User: The target is a DUF4251 domain-containing protein: MKRFVFFISMIFVLFSCASSKNVTQAEIDNLNALIESKTFEIEAEWAEPMVTNAMAQIANAGLLPIGSNAGNINLVGNSNFFKMKKDTVAAYLPYFGERQAGGSYGGTDIGIEFEGVPKDLVVSEDKENSYKISFKIKDKNTTTENYNVIVRVYPSLSSTIYVNSTQKNSIRYRGKVLKTSEEK
The starting binder is a nanobody, numbered sequentially along its chain: QVQLVESGGSLVQPGGSLRLSCAASGRDLSWFIIGWFRQAPGKEREFVAAILWPNSSANYADSAKGRFTLSRDNTKNTVYLQMNSLKPDDTAVYYCAAVNLGGLSGGGLKFDYWGQGTQVTVSS

This is the structural model for those sequences.
Amino acid sequence: MKRFVFFISMIFVLFSCASSKNVTQAEIDNLNALIESKTFEIEAEWAEPMVTNAMAQIANAGLLPIGSNAGNINLVGNSNFFKMKKDTVAAYLPYFGERQAGGSYGGTDIGIEFEGVPKDLVVSEDKENSYKISFKIKDKNTTTENYNVIVRVYPSLSSTIYVNSTQKNSIRYRGKVLKTSEEK
Amino acid sequence: QVQLVESGGSLVQPGGSLRLSCAASGRDLSWFIIGWFRQAPGKEREFVAAILWPNSSANYADSAKGRFTLSRDNTKNTVYLQMNSLKPDDTAVYYCAAVNLGGLSGGGLKFDYWGQGTQVTVSS
Repeated sequence: MKRFVFFISMIFVLFSCASSKNVTQAEIDNLNALIESKTFEIEAEWAEPMVTNAMAQIANAGLLPIGSNAGNINLVGNSNFFKMKKDTVAAYLPYFGERQAGGSYGGTDIGIEFEGVPKDLVVSEDKENSYKISFKIKDKNTTTENYNVIVRVYPSLSSTIYVNSTQKNSIRYRGKVLKTSEEK
Repeated sequence: QVQLVESGGSLVQPGGSLRLSCAASGRDLSWFIIGWFRQAPGKEREFVAAILWPNSSANYADSAKGRFTLSRDNTKNTVYLQMNSLKPDDTAVYYCAAVNLGGLSGGGLKFDYWGQGTQVTVSS
């Protein structure tokens, strides 16, 4: 009884793992074509900032969107983007967190904004038939702020965007590639 | 730089209503918490209500729940505080305040931008 139940449980675990990787060849091929085109847009649905005391206090005061916490902020209803178009990249992404020494203070341009030709652009295959896109770029408005950016895109078109800056804490976004839609 | 201008404060009778407005200006007002505080004579300033711009979620102090409604108009960059069933205890200077979620202080939640205040007086 005990050994038979253990054997059945082991079989179910194997089937569950196989089922959780329900990626079709058509999805893989579509992602390959998308990456080769170098033309797509990602909309972030969640921001994952560094959890700080200030962010925790805002969360405890109930001032975050419904379903959010200090490390996982719902972006539904907020305009944002990451775009790649041939030789250029552009982004307008919200930043959440504390002010850093040497950064901008007191303004409305604290977010992550860039537009231009990326430096050190690398596109590579990664785990789970995904693609990793990494590059460096300067902030659009503040020439002293530099970003290291890593974008991952999966066959499901789920995406992550990781941004590291000398003037901001690191932040990650989760979102999706927009299907054939384009911001006007 | 964000500027906040309040309006709508006046004298009303108990049980009356007022709508306060806070006009906010700046180049990018996304990701701001904009809210209302009040200070009665001889008392500490207290939180009333706040909303995350541009999200419609609002948070209220216990004293405001059920009587006050916070709303916004993104086309006018304006936050409204609708105050109903006003009581003499609601008499105070009401301040609009704002803070950017991307520019928080390390010591905790602190509002960086403040308006000049608008007087609300509830008396017969």

Model: All structures and changes in binding here are predictions, not measurements.

User: Is the R27S mutant predicted to bind the target more strongly?

Model: No, it is predicted to bind more weakly. In CDR1, Arg27 only grazes target Thr108 and Asp109. Ser27 rests against that threonine, and binder Trp53 gains contact with target Pro65 and Ile73, so the contacts don't explain the loss. The starting design remains the template, the best design so far.

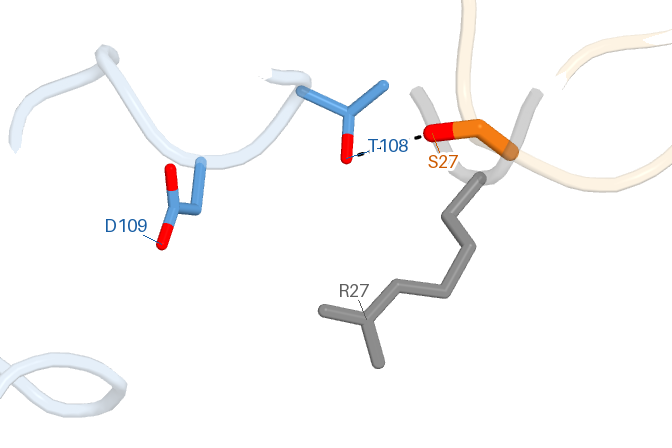
R27S is shown with the old side chain in gray, the new one in orange, and target Thr108 and Asp109 in blue. The close-ups each come from a single predicted structure, whose polar contacts are dashed; the discussion ignores those that don't recur across predictions.

User: Would D28Y be preferred over the template?

Model: No, the template is expected to bind better. Asp28 in CDR1 hydrogen-bonds to target Tyr92. Tyr28 lies against target Tyr92 and Ile110 and bonds to Glu113 and Asn141 instead. Meanwhile, binder Leu104 and Leu109 lose contact with target Met55 and Ile58 respectively, which may outweigh the new bonds.

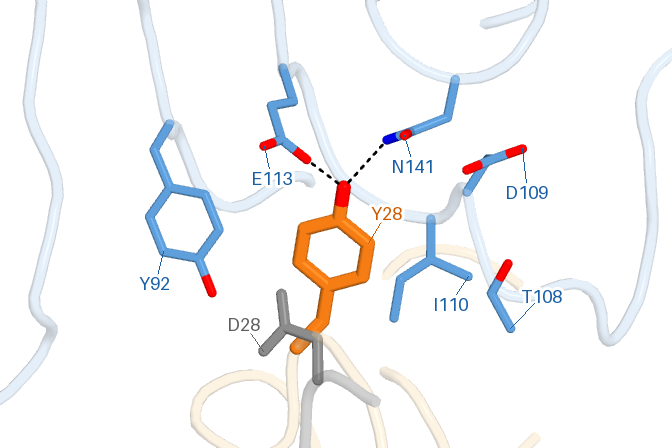
D28Y is shown with target Tyr92, Ile110, Glu113 and Asn141.

User: Choose one label for L101K with L104Y: beneficial, detrimental, or neutral.

Model: Strongly detrimental, as modelled. These CDR3 leucines cover a hydrophobic target patch that includes Ala54, Met55, Ile58 and Phe96. The mutant cannot be placed reliably on the target. A charge and a bulky ring may both suit that patch poorly, but their effects can't be separated.

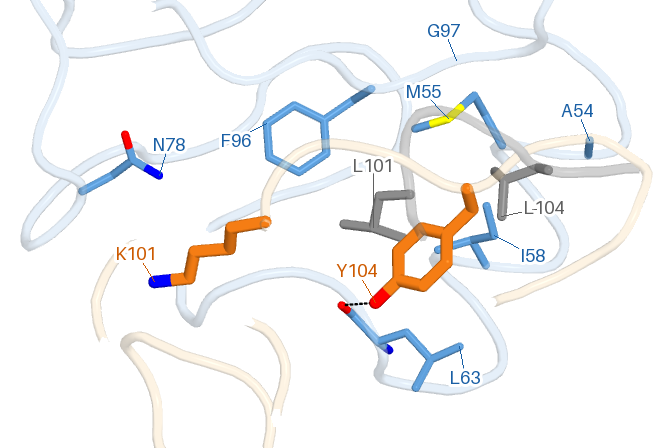
L101K and L104Y are shown with target Ala54, Met55, Ile58 and Phe96.

User: Say we put S57N into the binder. Gain, loss, or no real change?

Model: A predicted gain. In CDR2, Ser57 skims target Leu64, Pro65 and Ile66, and Asn57 sits just as lightly by target Gly62, Leu63 and Leu64. Binder Asp28 even loses its bond to target Tyr92, so the contacts offer no clear reason. S57N joins the template.

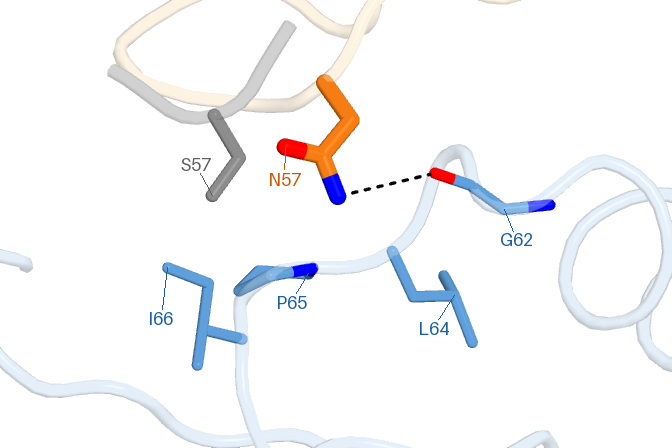
S57N is shown with target Gly62, Leu64, Pro65 and Ile66.

User: Which direction does binding move with G102F?

Model: Sharply downward, in the prediction. Gly102 in CDR3 lies lightly along the target loop around Phe96. Phe102 adds contact with target Asn78, Pro94 and Phe96, but binder Leu101 and Leu104 both lose backbone hydrogen bonds to target Gly97. Glycine's small size and flexibility probably let the two backbones pair.

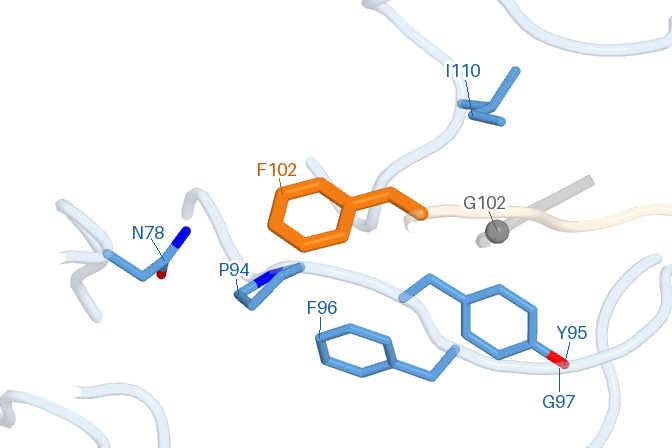
G102F is shown with target Asn78, Pro94, Phe96 and Gly97.

User: Can you tell me whether L109A improves or worsens binding?

Model: It greatly worsens predicted binding. Leu109 in CDR3 leans on Gln57 and Ile58 of the target helix, and its backbone hydrogen-bonds to that glutamine. Alanine keeps no stable contact and the binder shifts position, suggesting that the longer side chain braces the loop against the helix.

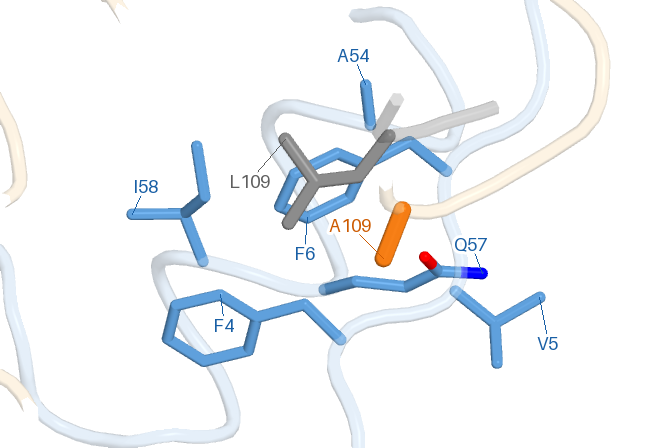
L109A is shown with target Ala54, Gln57 and Ile58.

User: Is the G103Y mutant predicted to bind more strongly?

Model: Yes, it is predicted to bind more strongly. Gly103 in CDR3 only brushes the target. Tyr103 settles against target Arg99 and Gly107 and makes a backbone hydrogen bond with target Gly97, while binder Asp28 regains its bond to target Tyr92. Aromatic rings pack well against arginine, which may explain the gain. The template now carries S57N and G103Y.

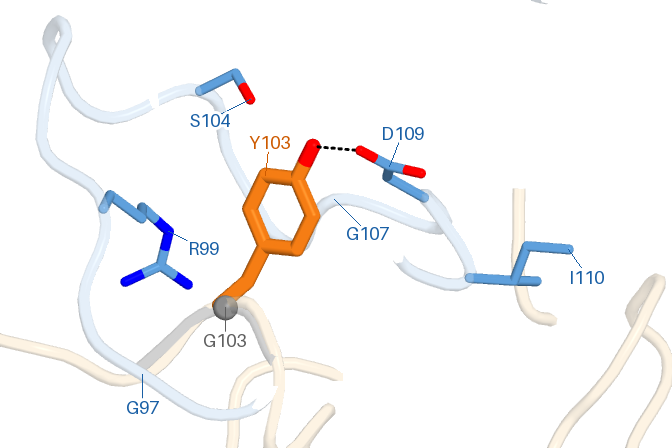
G103Y is shown with target Gly97, Arg99 and Gly107.

User: Would Y113L be preferred over the template?

Model: No, the predictions favor the template. Tyr113 in CDR3 hydrogen-bonds to the backbone of target Gly107. Leucine touches target Tyr105 instead, but has no hydroxyl to offer. Losing that bond, along with the one from binder Asp28 to target Tyr92, plausibly accounts for the drop.

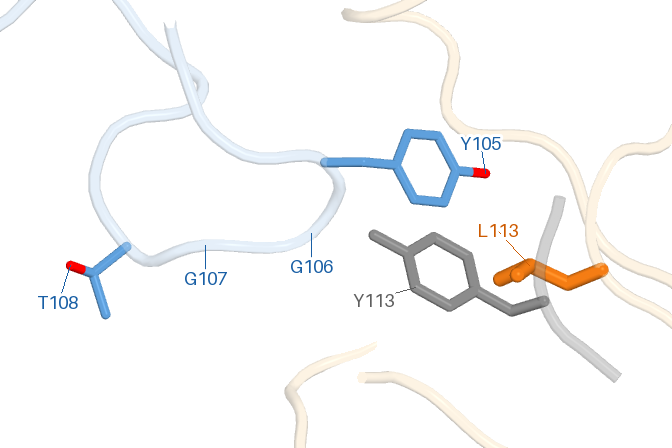
Y113L is shown with target Tyr105 and Gly107.

User: Is I33Q with G106R beneficial, detrimental, or neutral?

Model: The pair is predicted to be highly detrimental. Ile33 in CDR1 nestles against target Ile58 and Leu63, while Gly106 in CDR3 hardly reaches target Glu98. No dependable binding arrangement emerges for the mutant. Glutamine may be too polar for those hydrophobic neighbors, or arginine may distort CDR3, but neither edit is tested alone.

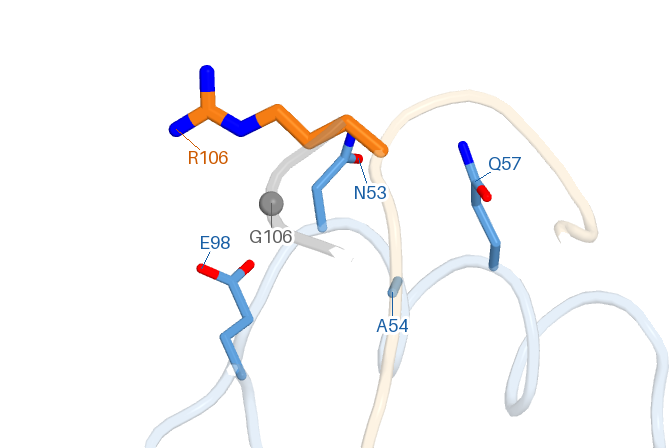
G106R is shown with target Asn53, Ala54, Gln57 and Glu98, with the mutant laid onto the template's pose.

User: Say we introduce N100W. Gain, loss, or no real change?

Model: A large computed loss. Asn100 in CDR3 hydrogen-bonds to the backbone of target Asp109. Tryptophan trades this for contact with target Ile110 and Gly111. Binder Leu101 loses its backbone bond to target Gly97, and binder Leu104 loses packing against target Met55 and Gly97, so the large ring seems to displace the loop.

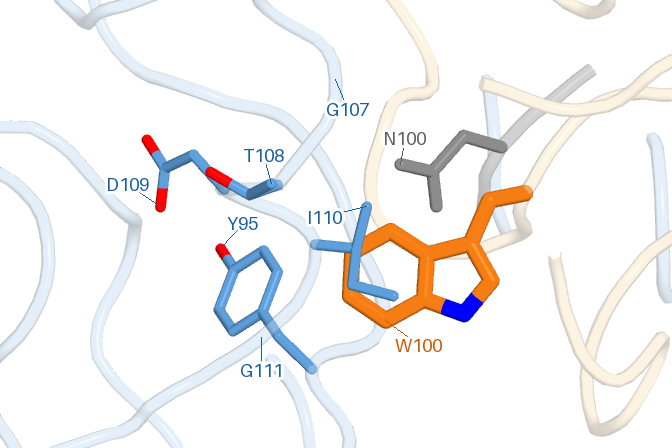
N100W is shown with target Asp109, Ile110 and Gly111.

User: Which way does binding move with W31L?

Model: Steeply downward, as modelled. Trp31 in CDR1 spans target Pro65, Ile73, Leu75, Asn78, Pro94 and Phe96, whereas leucine reaches only Pro94. Being hydrophobic is apparently not enough here: it likely takes the broad indole ring to bridge these target loops.

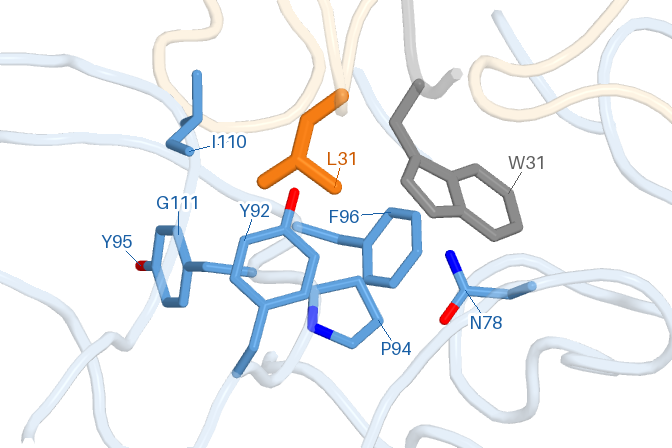
W31L is shown with target Asn78, Pro94 and Phe96.

User: Does F32N improve or worsen binding?

Model: Neither; the prediction looks neutral. Phe32 in CDR1 only grazes target Gly107, and asparagine makes no lasting contact, so there is probably little to lose. Elsewhere, new bonds from binder Asn55 to the target backbone come with losses that include the bond from binder Asp28 to target Tyr92. The template keeps Phe32.

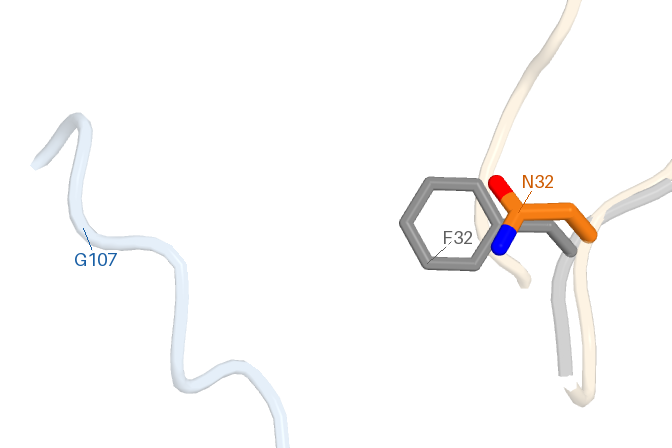
F32N is shown with target Gly107.

User: Is the L104F mutant predicted to bind more strongly?

Model: No, its predicted binding is far weaker. Leu104 in CDR3 fits between the target helix, at Ala54, Met55 and Ile58, and the target loop, at Gly97 and Glu98. Phenylalanine retains only Ala54, Ile58 and a backbone bond to target Arg99. Both it and binder Leu101 lose their backbone bonds to target Gly97, suggesting that the ring wedges the backbones apart.

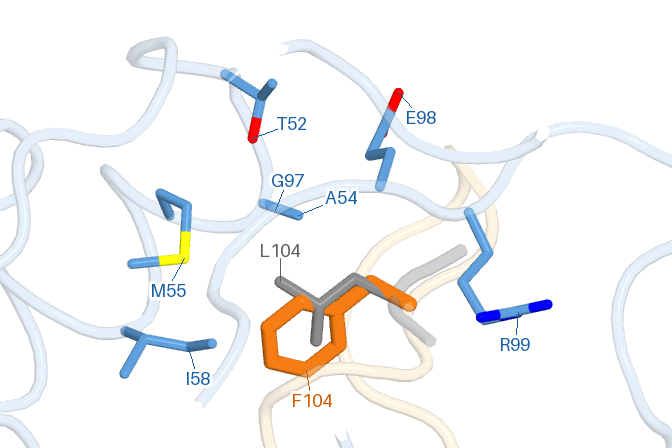
L104F is shown with target Ala54, Met55, Ile58 and Gly97.

User: Would L104I be preferred over the template?

Model: No, the template is expected to bind much better. Isoleucine gives up the same contacts with target Met55, Gly97 and Glu98, and the same backbone bonds. It matches leucine in size but branches closer to the backbone, so shape, and not just bulk, appears to matter.

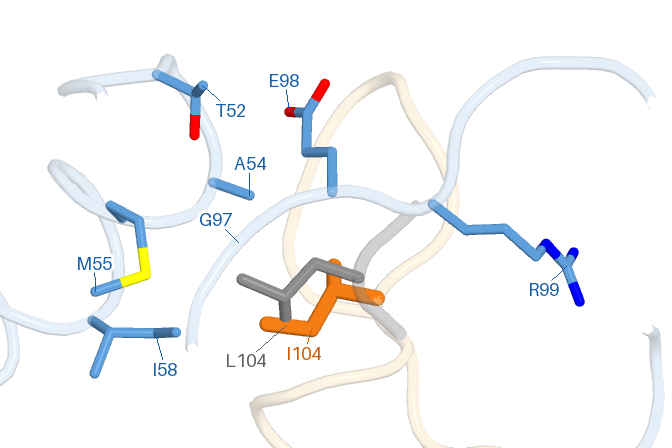
L104I is shown with target Met55, Ile58, Gly97 and Glu98.

User: Choose one label for R27Y with L104F: beneficial, detrimental, or neutral.

Model: Detrimental, by prediction. Binder Arg27 forms a salt bridge with target Glu113 in this template. Tyr27 instead bonds to the backbone of target Gly107 and touches Thr108 and Ile110. Binder Phe104 now keeps target Met55 and the backbone bond to Gly97, though it still covers less of the loop than leucine. The loss is milder than with L104F alone, so R27Y may partly compensate.

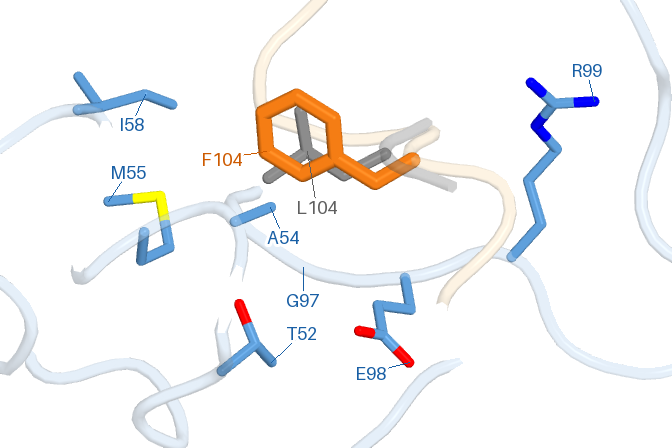
The L104F edit of this pair is shown with target Met55, Ile58, Gly97 and Arg99.

User: Say we make Y103R. Gain, loss, or no real change?

Model: A large predicted loss. Arginine at this CDR3 position bonds to target Arg99 through its own backbone and to the backbone of target Ser104, but gives up tyrosine's packing and its bond to target Gly97. Binder Leu101 and Leu109 also lose contacts with the target helix. A positive charge beside target Arg99 may be unfavorable.

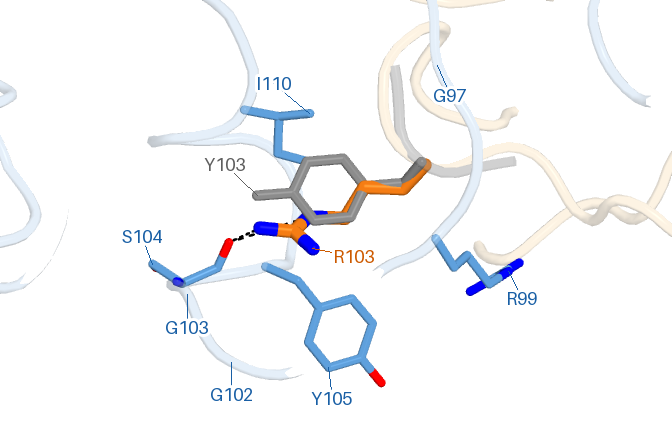
Y103R is shown with target Gly97, Arg99 and Ser104.

User: Which direction does binding move with P54F and N100H together?

Model: Upward, in the prediction. Pro54 in CDR2 has no consistent contact, whereas Phe54 reaches target Pro65, Gly77 and Asn78. In CDR3, His100 exchanges asparagine's bond to target Asp109 for contact with Ile110 and, unlike tryptophan, leaves binder Leu101 paired with target Gly97. Binder Asn57 also engages target Leu63 and Leu64. The added packing may help, but neither edit can be credited alone. Both enter the template.

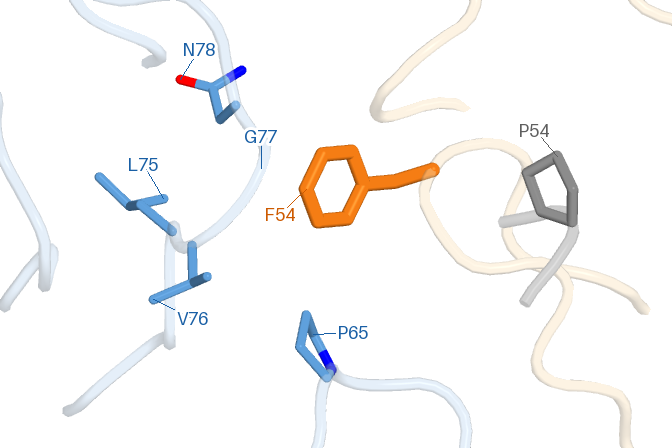
P54F is shown with target Pro65, Gly77 and Asn78, with the old binder laid onto the new pose.

User: Which design is best overall?

Model: The one carrying P54F, S57N, N100H and G103Y, predicted to bind far better than the start: QVQLVESGGSLVQPGGSLRLSCAASGRDLSWFIIGWFRQAPGKEREFVAAILWFNSNANYADSAKGRFTLSRDNTKNTVYLQMNSLKPDDTAVYYCAAVHLGYLSGGGLKFDYWGQGTQVTVSS

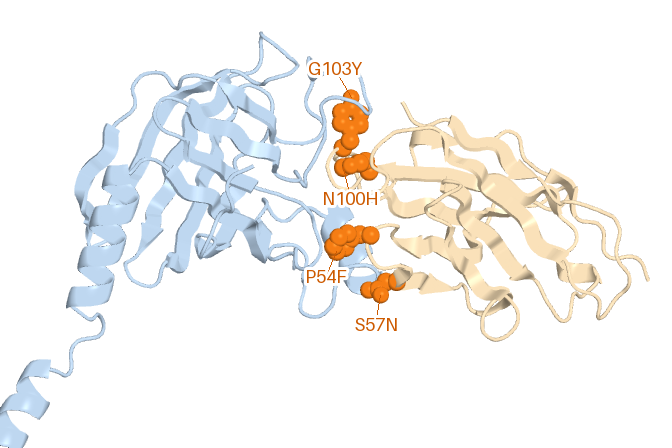
The final complex is shown with the target in pale blue, the binder in pale orange, and side chains that differ from the start as orange spheres.

User: What does this target want from a binder?

Model: The predictions favor a CDR3 whose backbone pairs with target Gly97 and Arg99, with glycine at binder position 102 and leucines at 101, 104 and 109 against the target helix. In CDR1, they favor a broad Trp31 across the target loops and probably a hydrophobic Ile33.

Around that core, they favor binder Tyr103 against target Arg99, which also forms a salt bridge with the unedited binder Asp112. The binder also fares better with Asn57, with Phe54 and His100 as a pair, and with Arg27, Asp28 and Tyr113 retained.

They disfavor shrinking binder Trp31 or Leu109, reshaping Leu104, or introducing tryptophan at 100, phenylalanine at 102 or arginine at 103. New side-chain contacts are not expected to make up for lost backbone pairing with target Gly97.